Variants of a minibinder against aminoacyl-tRNA hydrolase

The surface of aminoacyl-tRNA hydrolase covered by this binder comprised a strand near the target's N terminus, the loop following it and a neighbouring helix. Aliphatic side chains from the strand and helix formed a nonpolar patch, bordered by acidic residues on the loop and basic residues on the helix.

Target sequence: MNDKLKVLVRLDLDCGQAEVAAQGHVTAKSLQALYVVVKRANHLKEGLHLVLDVSHAHVEPAAMEQLQACSESHHLPASIDPLQSECNISVLAPAPRVTAHKGTETATRRRNRAMSLAA

Starting binder, 78 residues: SAEAALRARQRRLRRAVVRMMKDIERDLSRLRGYYGVPPTFSQRGNVYRIRVKDIRLILRIREDKKGNLYFTLNISIN

The predicted pose of the binder on its target:
Amino acid sequence: MNDKLKVLVRLDLDCGQAEVAAQGHVTAKSLQALYVVVKRANHLKEGLHLVLDVSHAHVEPAAMEQLQACSESHHLPASIDPLQSECNISVLAPAPRVTAHKGTETATRRRNRAMSLAA
Amino acid sequence: SAEAALRARQRRLRRAVVRMMKDIERDLSRLRGYYGVPPTFSQRGNVYRIRVKDIRLILRIREDKKGNLYFTLNISIN
């Protein structure tokens, strides 16, 4: 199965902020591409704050752990960014479901909010 | 004027996108280890395409109703 990931990016270079909203599948492979996008967006302005919104994406547990670690350390993995530039990331994760772990089933309330931000 | 300022911001964003996409193509080539079909980069209007091995990126520059530019990326991995 192909890993497909859609990303909407809003850059406000004057304010030093970037919003990166993802939909689809964040896997070990698609995360590498996402990291490269984040790395290069971060290089466009010193001190850029990146808000990475994956709340409407299907994020593999290992990928989520990596994203949260990057948010805490302010660095991307060394394999992605050998220079270890500061990368100020905030991660908006999917909310826990009311029931046990789910696949791709509908989370209408969360989806409506993220769609509003994306528009 | 407000129109001139908006157009200047648009030009800055477009230049930044070009630079960013070229750098992304270079990074993906390094990380994926190239063999076989060469990586490609192309631009047509507001659409930019990168292909590196099993990764395809398509970036589209879009405009909101206030005239501010943003972009979307479609990332496909086989």
């Amino acid at each position: 199965m192909n890993d497909k990931l859609k990303v909407l990016v809003r850059l406000d270079l004057d304010c030093g902020q970037a919003e990166v909203a993802a939909q689809g599948h964040v896997t070990a492979k698609s995360l590498q591409a996402l990291y490269v996008v984040v790395k290069r967006a971060n290089h466009l302005k010193e001190g850029l704050h990146l808000v990475l919104d994956v709340s409407h994406a299907h994020v593999e547990p290992a990928a989520m752990e990596q994203l949260q670690a990057c948010s805490e350390s302010h660095h991307l993995p060394a394999s992605i960014d050998p220079l270890q530039s500061e990368c100020n990331i905030s991660v908006l994760a999917p909310a826990p479901r009311v029931t046990a772990h789910k696949g791709t089933e509908t989370a209408t309330r969360r989806r409506n909010r993220a769609m509003s931000l994306a528009a | 004027s407000a129109e001139a300022a908006l157009r200047a911001r648009q030009r800055r964003l477009r230049r930044a996108v070009v630079r960013m996409m070229k750098d992304i193509e270079r990074d993906l080539s390094r990380l994926r280890g190239y063999y076989g079909v060469p990586p490609t980069f192309s631009q047509r209007g507001n659409v930019y395409r990168i292909r590196v091995k099993d990764i395809r990126l398509i970036l589209r520059i879009r405009e909101d109703k206030k005239g501010n530019l943003y972009f979307t990326l479609n990332i496909s991995i086989n």

In the starting model, the binder's fourth strand paired with the target strand through the backbones of binder F71, L73, I75 and I77. The binder's first helix laid M20, I24 and L28 against the target helix, while its D23 and D27 formed salt bridges there.

Every structure and effect on binding described here came from computation, and none from experiment. Each mutant was built on and compared with the incumbent, the best design up to that point. Swaps always refer to binder residues.

(1) L73→N replaced a fourth-strand leucine that lay against target V7 and V37. With this swap in place, the target was predicted to be engaged less well than by the starting design, which remained the incumbent. Asparagine kept the backbone hydrogen bond to target V7 but lost the side-chain contacts, and binder R30 came near the like-charged target R40. A polar amide probably made a poor partner for the valines.

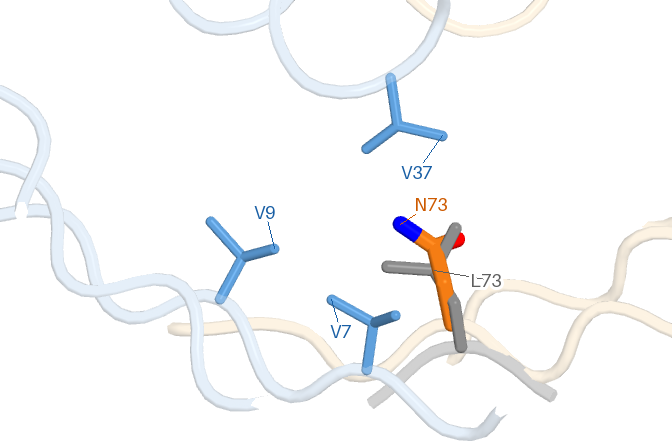
Close-up of L73→N, with the old side chain in gray, the new one in orange and target V7, V9 and V37 in blue. Only one of the repeated predictions is pictured each time, with dashes for its possible hydrogen bonds; the text follows the consensus of the predictions, so the two can differ.

(2) T72→I + I77→R altered the same strand, where T72 touched target L8, and I77 met target K29 and S30 while hydrogen bonding to the backbone of target D3. The computed outcome was a less stable complex, and the pair was dropped. I72 added contact with target K6, but R77 retained only target K29. Lost strand pairing and an arginine beside a lysine may have been responsible, although neither swap was tested alone.

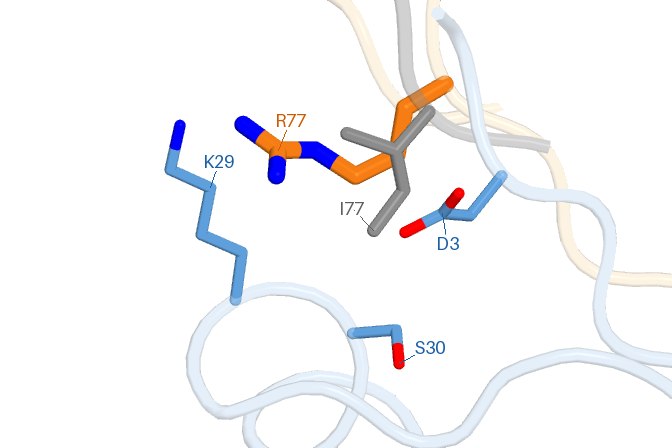
I77→R is shown with target D3, K29 and S30.

(3) R30→H + I75→W changed a helix arginine, which lay near target K39 and hydrogen bonded to the backbone of target I80, and a strand isoleucine resting on target L5 and A33. Following these swaps, predicted binding was reduced, and neither was kept. H30 had no lasting contact, whereas W75 preserved the isoleucine's contacts and also reached target V7, L34 and V37. Either the lost hydrogen bond or the bulk of the indole could have outweighed this wider packing.

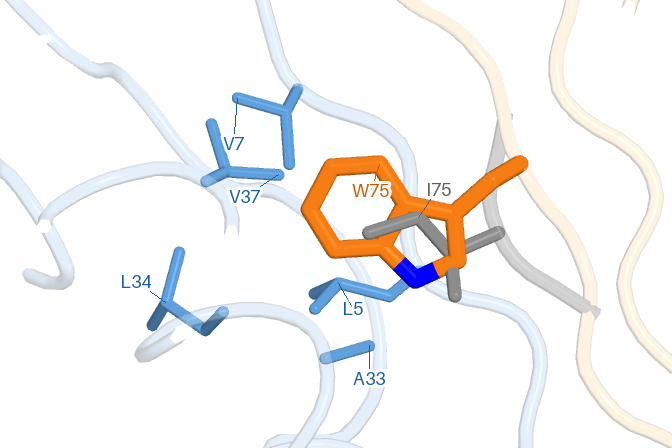
I75→W is shown with target L5, V7, A33, L34 and V37.

(4) D23→L removed a helix aspartate that formed a salt bridge with target R40. With leucine in place, the modelled target was engaged about as well as by the incumbent, which was retained. L23 still leaned on target R40, and binder I77 gained side-chain contact with target D3. The salt bridge appeared dispensable, perhaps because binder D27 also paired with that arginine.

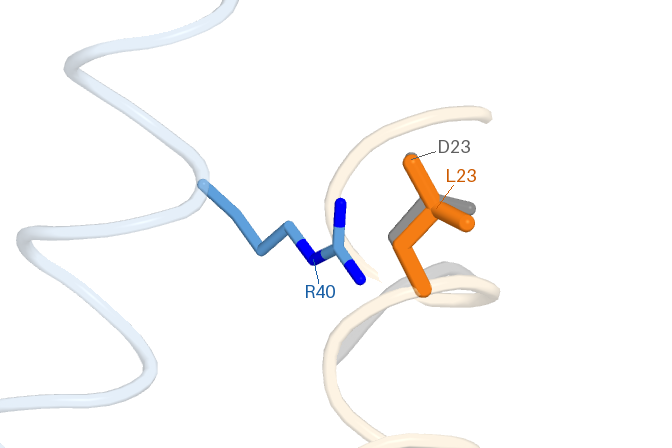
D23→L is shown beside target R40.

(5) L13→Q exchanged a first-helix leucine that touched target L11. The swap was predicted to stabilize the complex, and this mutant became the incumbent. Q13 lay against target L13 and hydrogen bonded to target D14, and the pose shifted. Binder L31 gained target Q32 and A33, while binder F71 formed a backbone hydrogen bond with target L11 and ceased to rest on target V9. Binder I24 lost target V36, and binder D64 lost its salt bridge to target R10. Glutamine plausibly suited the polar edge of the patch, but the gain may have belonged to the whole rearrangement.

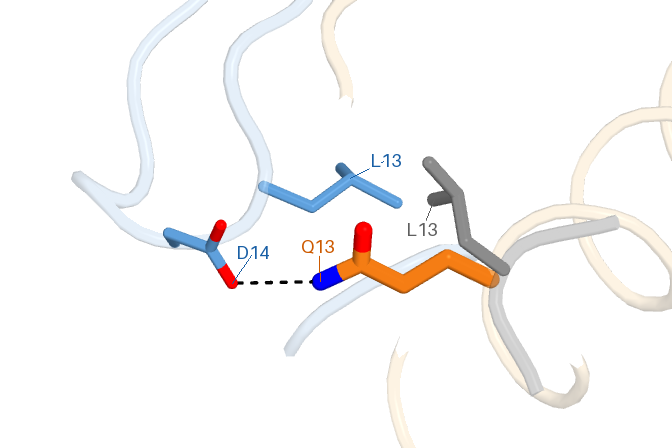
L13→Q is shown with target L13 and D14, the old binder being laid onto the new pose.

(6) R32→V + Y70→K replaced a helix arginine that grazed target K29 and A33 and a strand tyrosine lying against target R10. Following these swaps, predicted binding was enhanced, and both were carried forward. V32 touched target M1, and K70 formed a salt bridge with target D12. Binder V17 gained target L11, while binder F71 lost target L13 and binder I77 lost side-chain contact with target L5 and S30. The new charge pair and the removal of a positive charge near target K29 were both plausible causes and could not be separated.

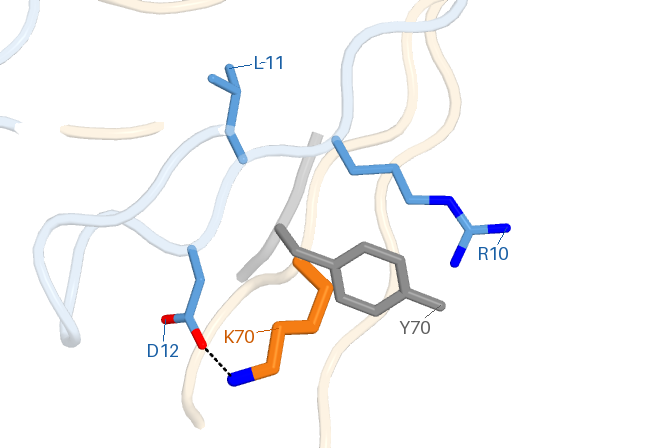
Y70→K is shown with target R10, L11 and D12.

(7) N74→D + I77→L involved an asparagine in marginal contact with target V7 and L8 and an isoleucine whose backbone now paired with target L5. With both in place, computed engagement roughly matched that of the incumbent, which stayed. D74 remained peripheral, L77 kept the pairing and added side-chain contact with target L5, and binder T72 met target L8. These small additions apparently counted for little.

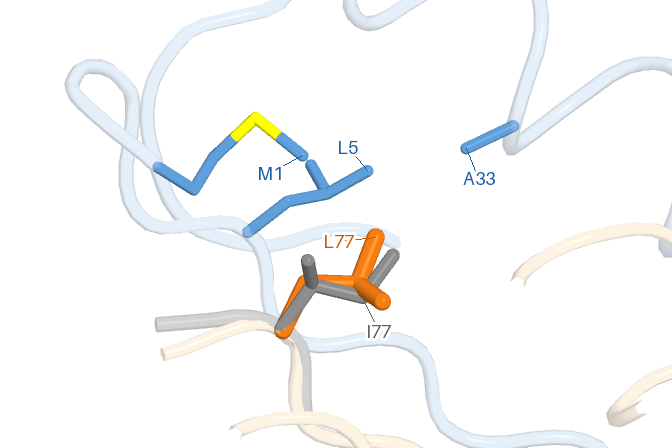
I77→L is shown with target M1, L5 and A33.

(8) R9→L replaced a helix arginine that was salt-bridged to target D14. The swap left the predicted stability of the complex essentially unchanged and was not adopted. L9 made no persistent contact, and binder Q13 also lost its hydrogen bond to target D14. These polar links may have been worth little because water competes for such groups at an interface rim.

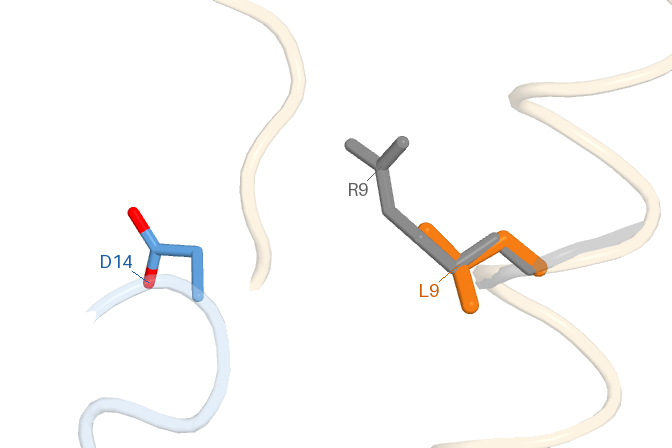
R9→L is shown beside target D14.

(9) V17→A shortened a helix side chain that touched target L11 and L44. Following the swap, predicted binding was largely unaltered, and valine was retained. Alanine only brushed target L44. The lost packing seemed to be minor, possibly because binder M20 covered the same leucines.

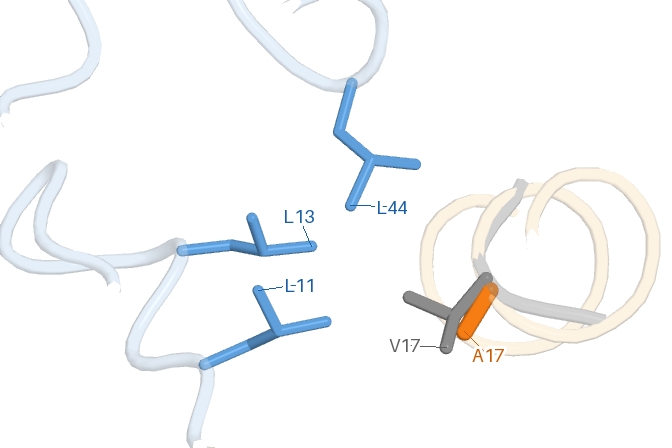
V17→A is shown with target L11, L13 and L44.

(10) R9→K + T40→E changed the arginine paired with target D14 and a first-strand threonine with no regular target contact. With these swaps in place, the target was predicted to be engaged about as well as before, and the incumbent stood. K9 preserved the salt bridge and E40 stayed out of the interface, which probably explained the tie.

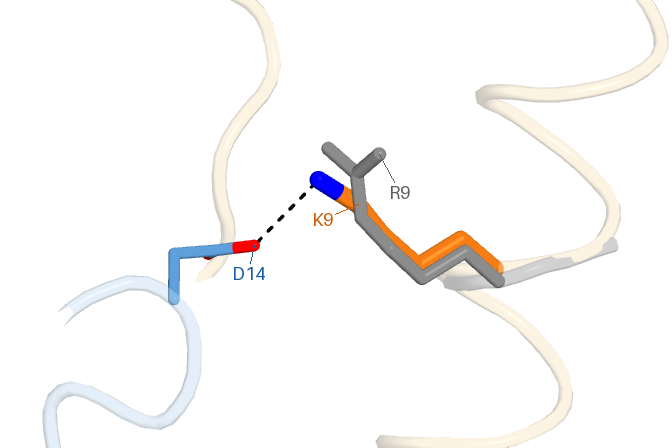
R9→K is shown beside target D14.

(11) D27→Q + N78→Y altered a helix aspartate, which touched target V36 and formed salt bridges with target K39 and R40, and the terminal asparagine, which skimmed target K4. The computed outcome was a complex of similar stability, and neither swap was kept. Q27 still touched target V36 but traded the salt bridges for a hydrogen bond to target R40, while Y78 reached target K29 and S30. The changes may each have been small, or may have offset one another.

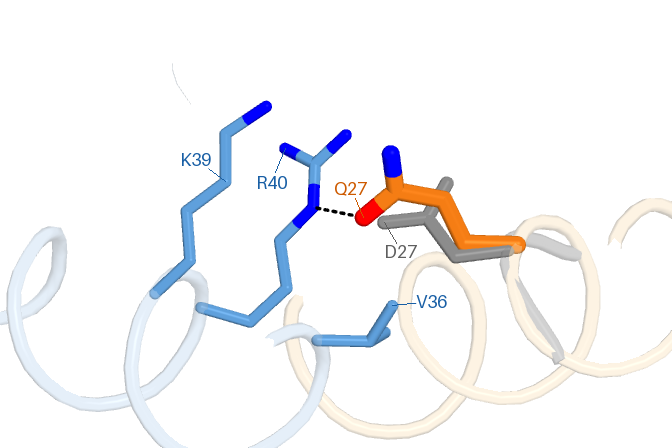
D27→Q is shown with target V36, K39 and R40.

(12) S76→T added a methyl group to a fourth-strand residue in faint contact with target L5 and K6. Following the swap, modelled binding was about the same, and serine stayed. Threonine was equally marginal, suggesting that the methyl found little to lie against.

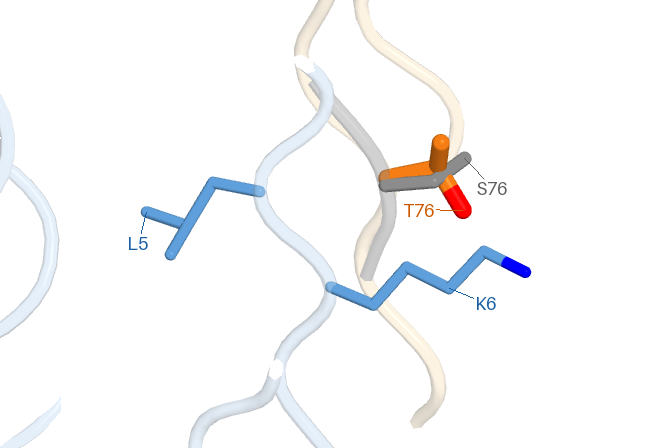
S76→T is shown with target L5 and K6.

(13) F41→M + S76→T combined that swap near target L5 and K6 with one at a first-strand phenylalanine outside the interface. With both in place, predicted engagement was on a par with the incumbent, which was retained. Neither residue acquired a new partner, consistent with a minor role in recognition.

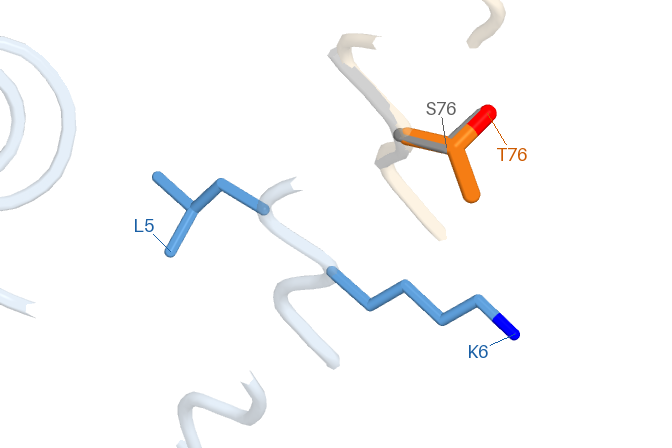
The S76→T swap of this double mutant is shown with target L5 and K6.

(14) F71→Y + N78→Q changed the phenylalanine that met target L11 through both backbone and ring, and the asparagine at the fringe of target K4. The pair left computed stability much as it was and was not carried forward. Y71 preserved the phenylalanine's interactions, Q78 settled against target K4, and binder Q13 lost its hydrogen bond to target D14. Either aromatic ring seemed able to cover the target leucine.

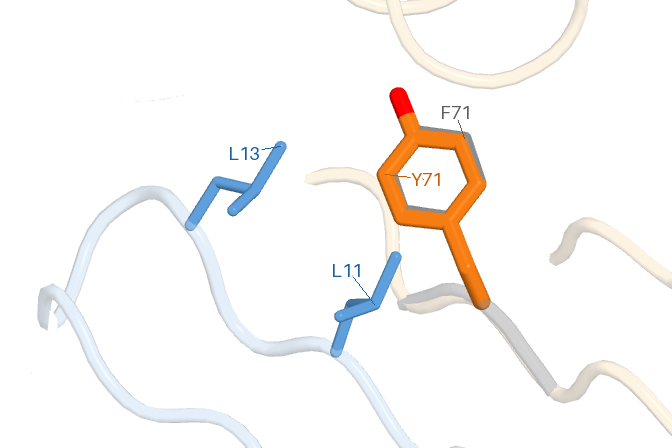
F71→Y is shown with target L11 and L13.

(15) L31→W + K70→H replaced a helix leucine touching target Q32 and A33 and the lysine salt-bridged to target D12. Following these swaps, predicted binding was effectively unaltered, and the incumbent stayed. W31 extended its reach to target K29 and S30, whereas H70 lost the salt bridge and only grazed target L11 and D12. Added packing may have compensated for the lost charge pair, or neither may have mattered much.

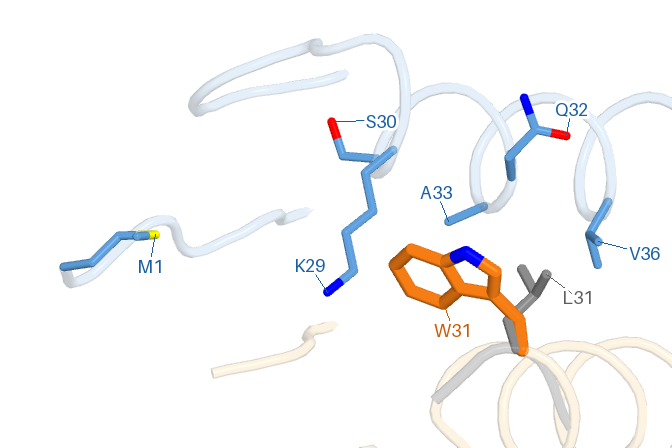
L31→W is shown with target M1, K29, S30, Q32, A33 and V36.

(16) N78→Y alone enlarged the terminal residue that lightly touched target K4. With tyrosine in place, the target was expected to be engaged about as well as by the incumbent, and the swap was not adopted. Y78 rested on target K4, unlike in mutant 11, which suggested a mobile terminus with no strongly preferred site.

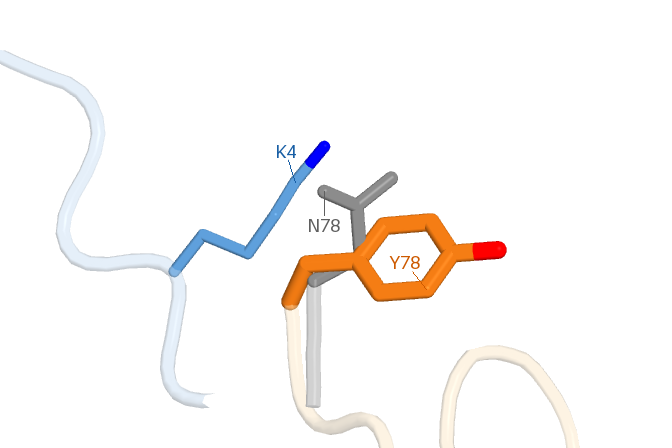
N78→Y is shown beside target K4.

The best design overall was mutant 6, carrying L13→Q + R32→V + Y70→K. Its predicted binding ranked far above that of the starting design, and its interface was modelled with confidence.

Final binder: SAEAALRARQRRQRRAVVRMMKDIERDLSRLVGYYGVPPTFSQRGNVYRIRVKDIRLILRIREDKKGNLKFTLNISIN

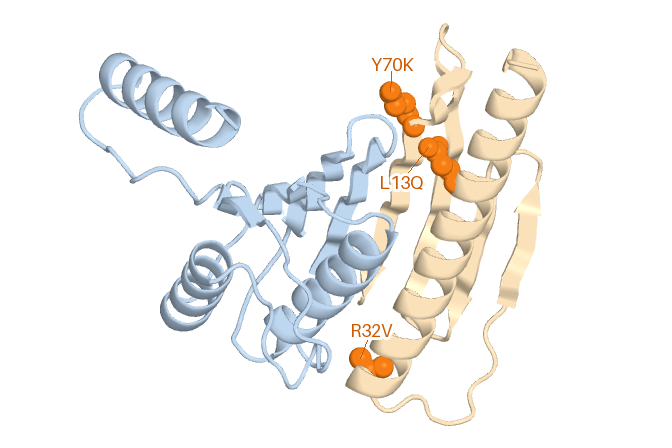
The whole final complex is shown with the target in pale blue, the binder in pale orange and the side chains that differ from the start as orange spheres.

Taken together, the predictions favored a binder that paired a strand with the target strand and covered the adjacent nonpolar patch with a helix. In the best model, the backbones of binder F71, L73, I75 and I77 bonded to target L11, V9, V7 and L5, respectively, a register two residues along from the start. Hydrophobic side chains suited these positions, aromatic at 71 and aliphatic at the others. On the binder helix, nonpolar M20, I24, L28 and L31 covered the target helix, although the first three were never varied.

At the rim, the predictions favored glutamine at binder position 13 beside the acidic target loop, and valine at 32 together with lysine at 70. Binder salt bridges from positions 9 and 23 were individually dispensable, and swaps at 40, 41, 76 and 78 brought no evident benefit. The changes to avoid, all tested before the pose shifted, were asparagine at binder position 73 and, less certainly because they came with other swaps, arginine at 77 and tryptophan at 75.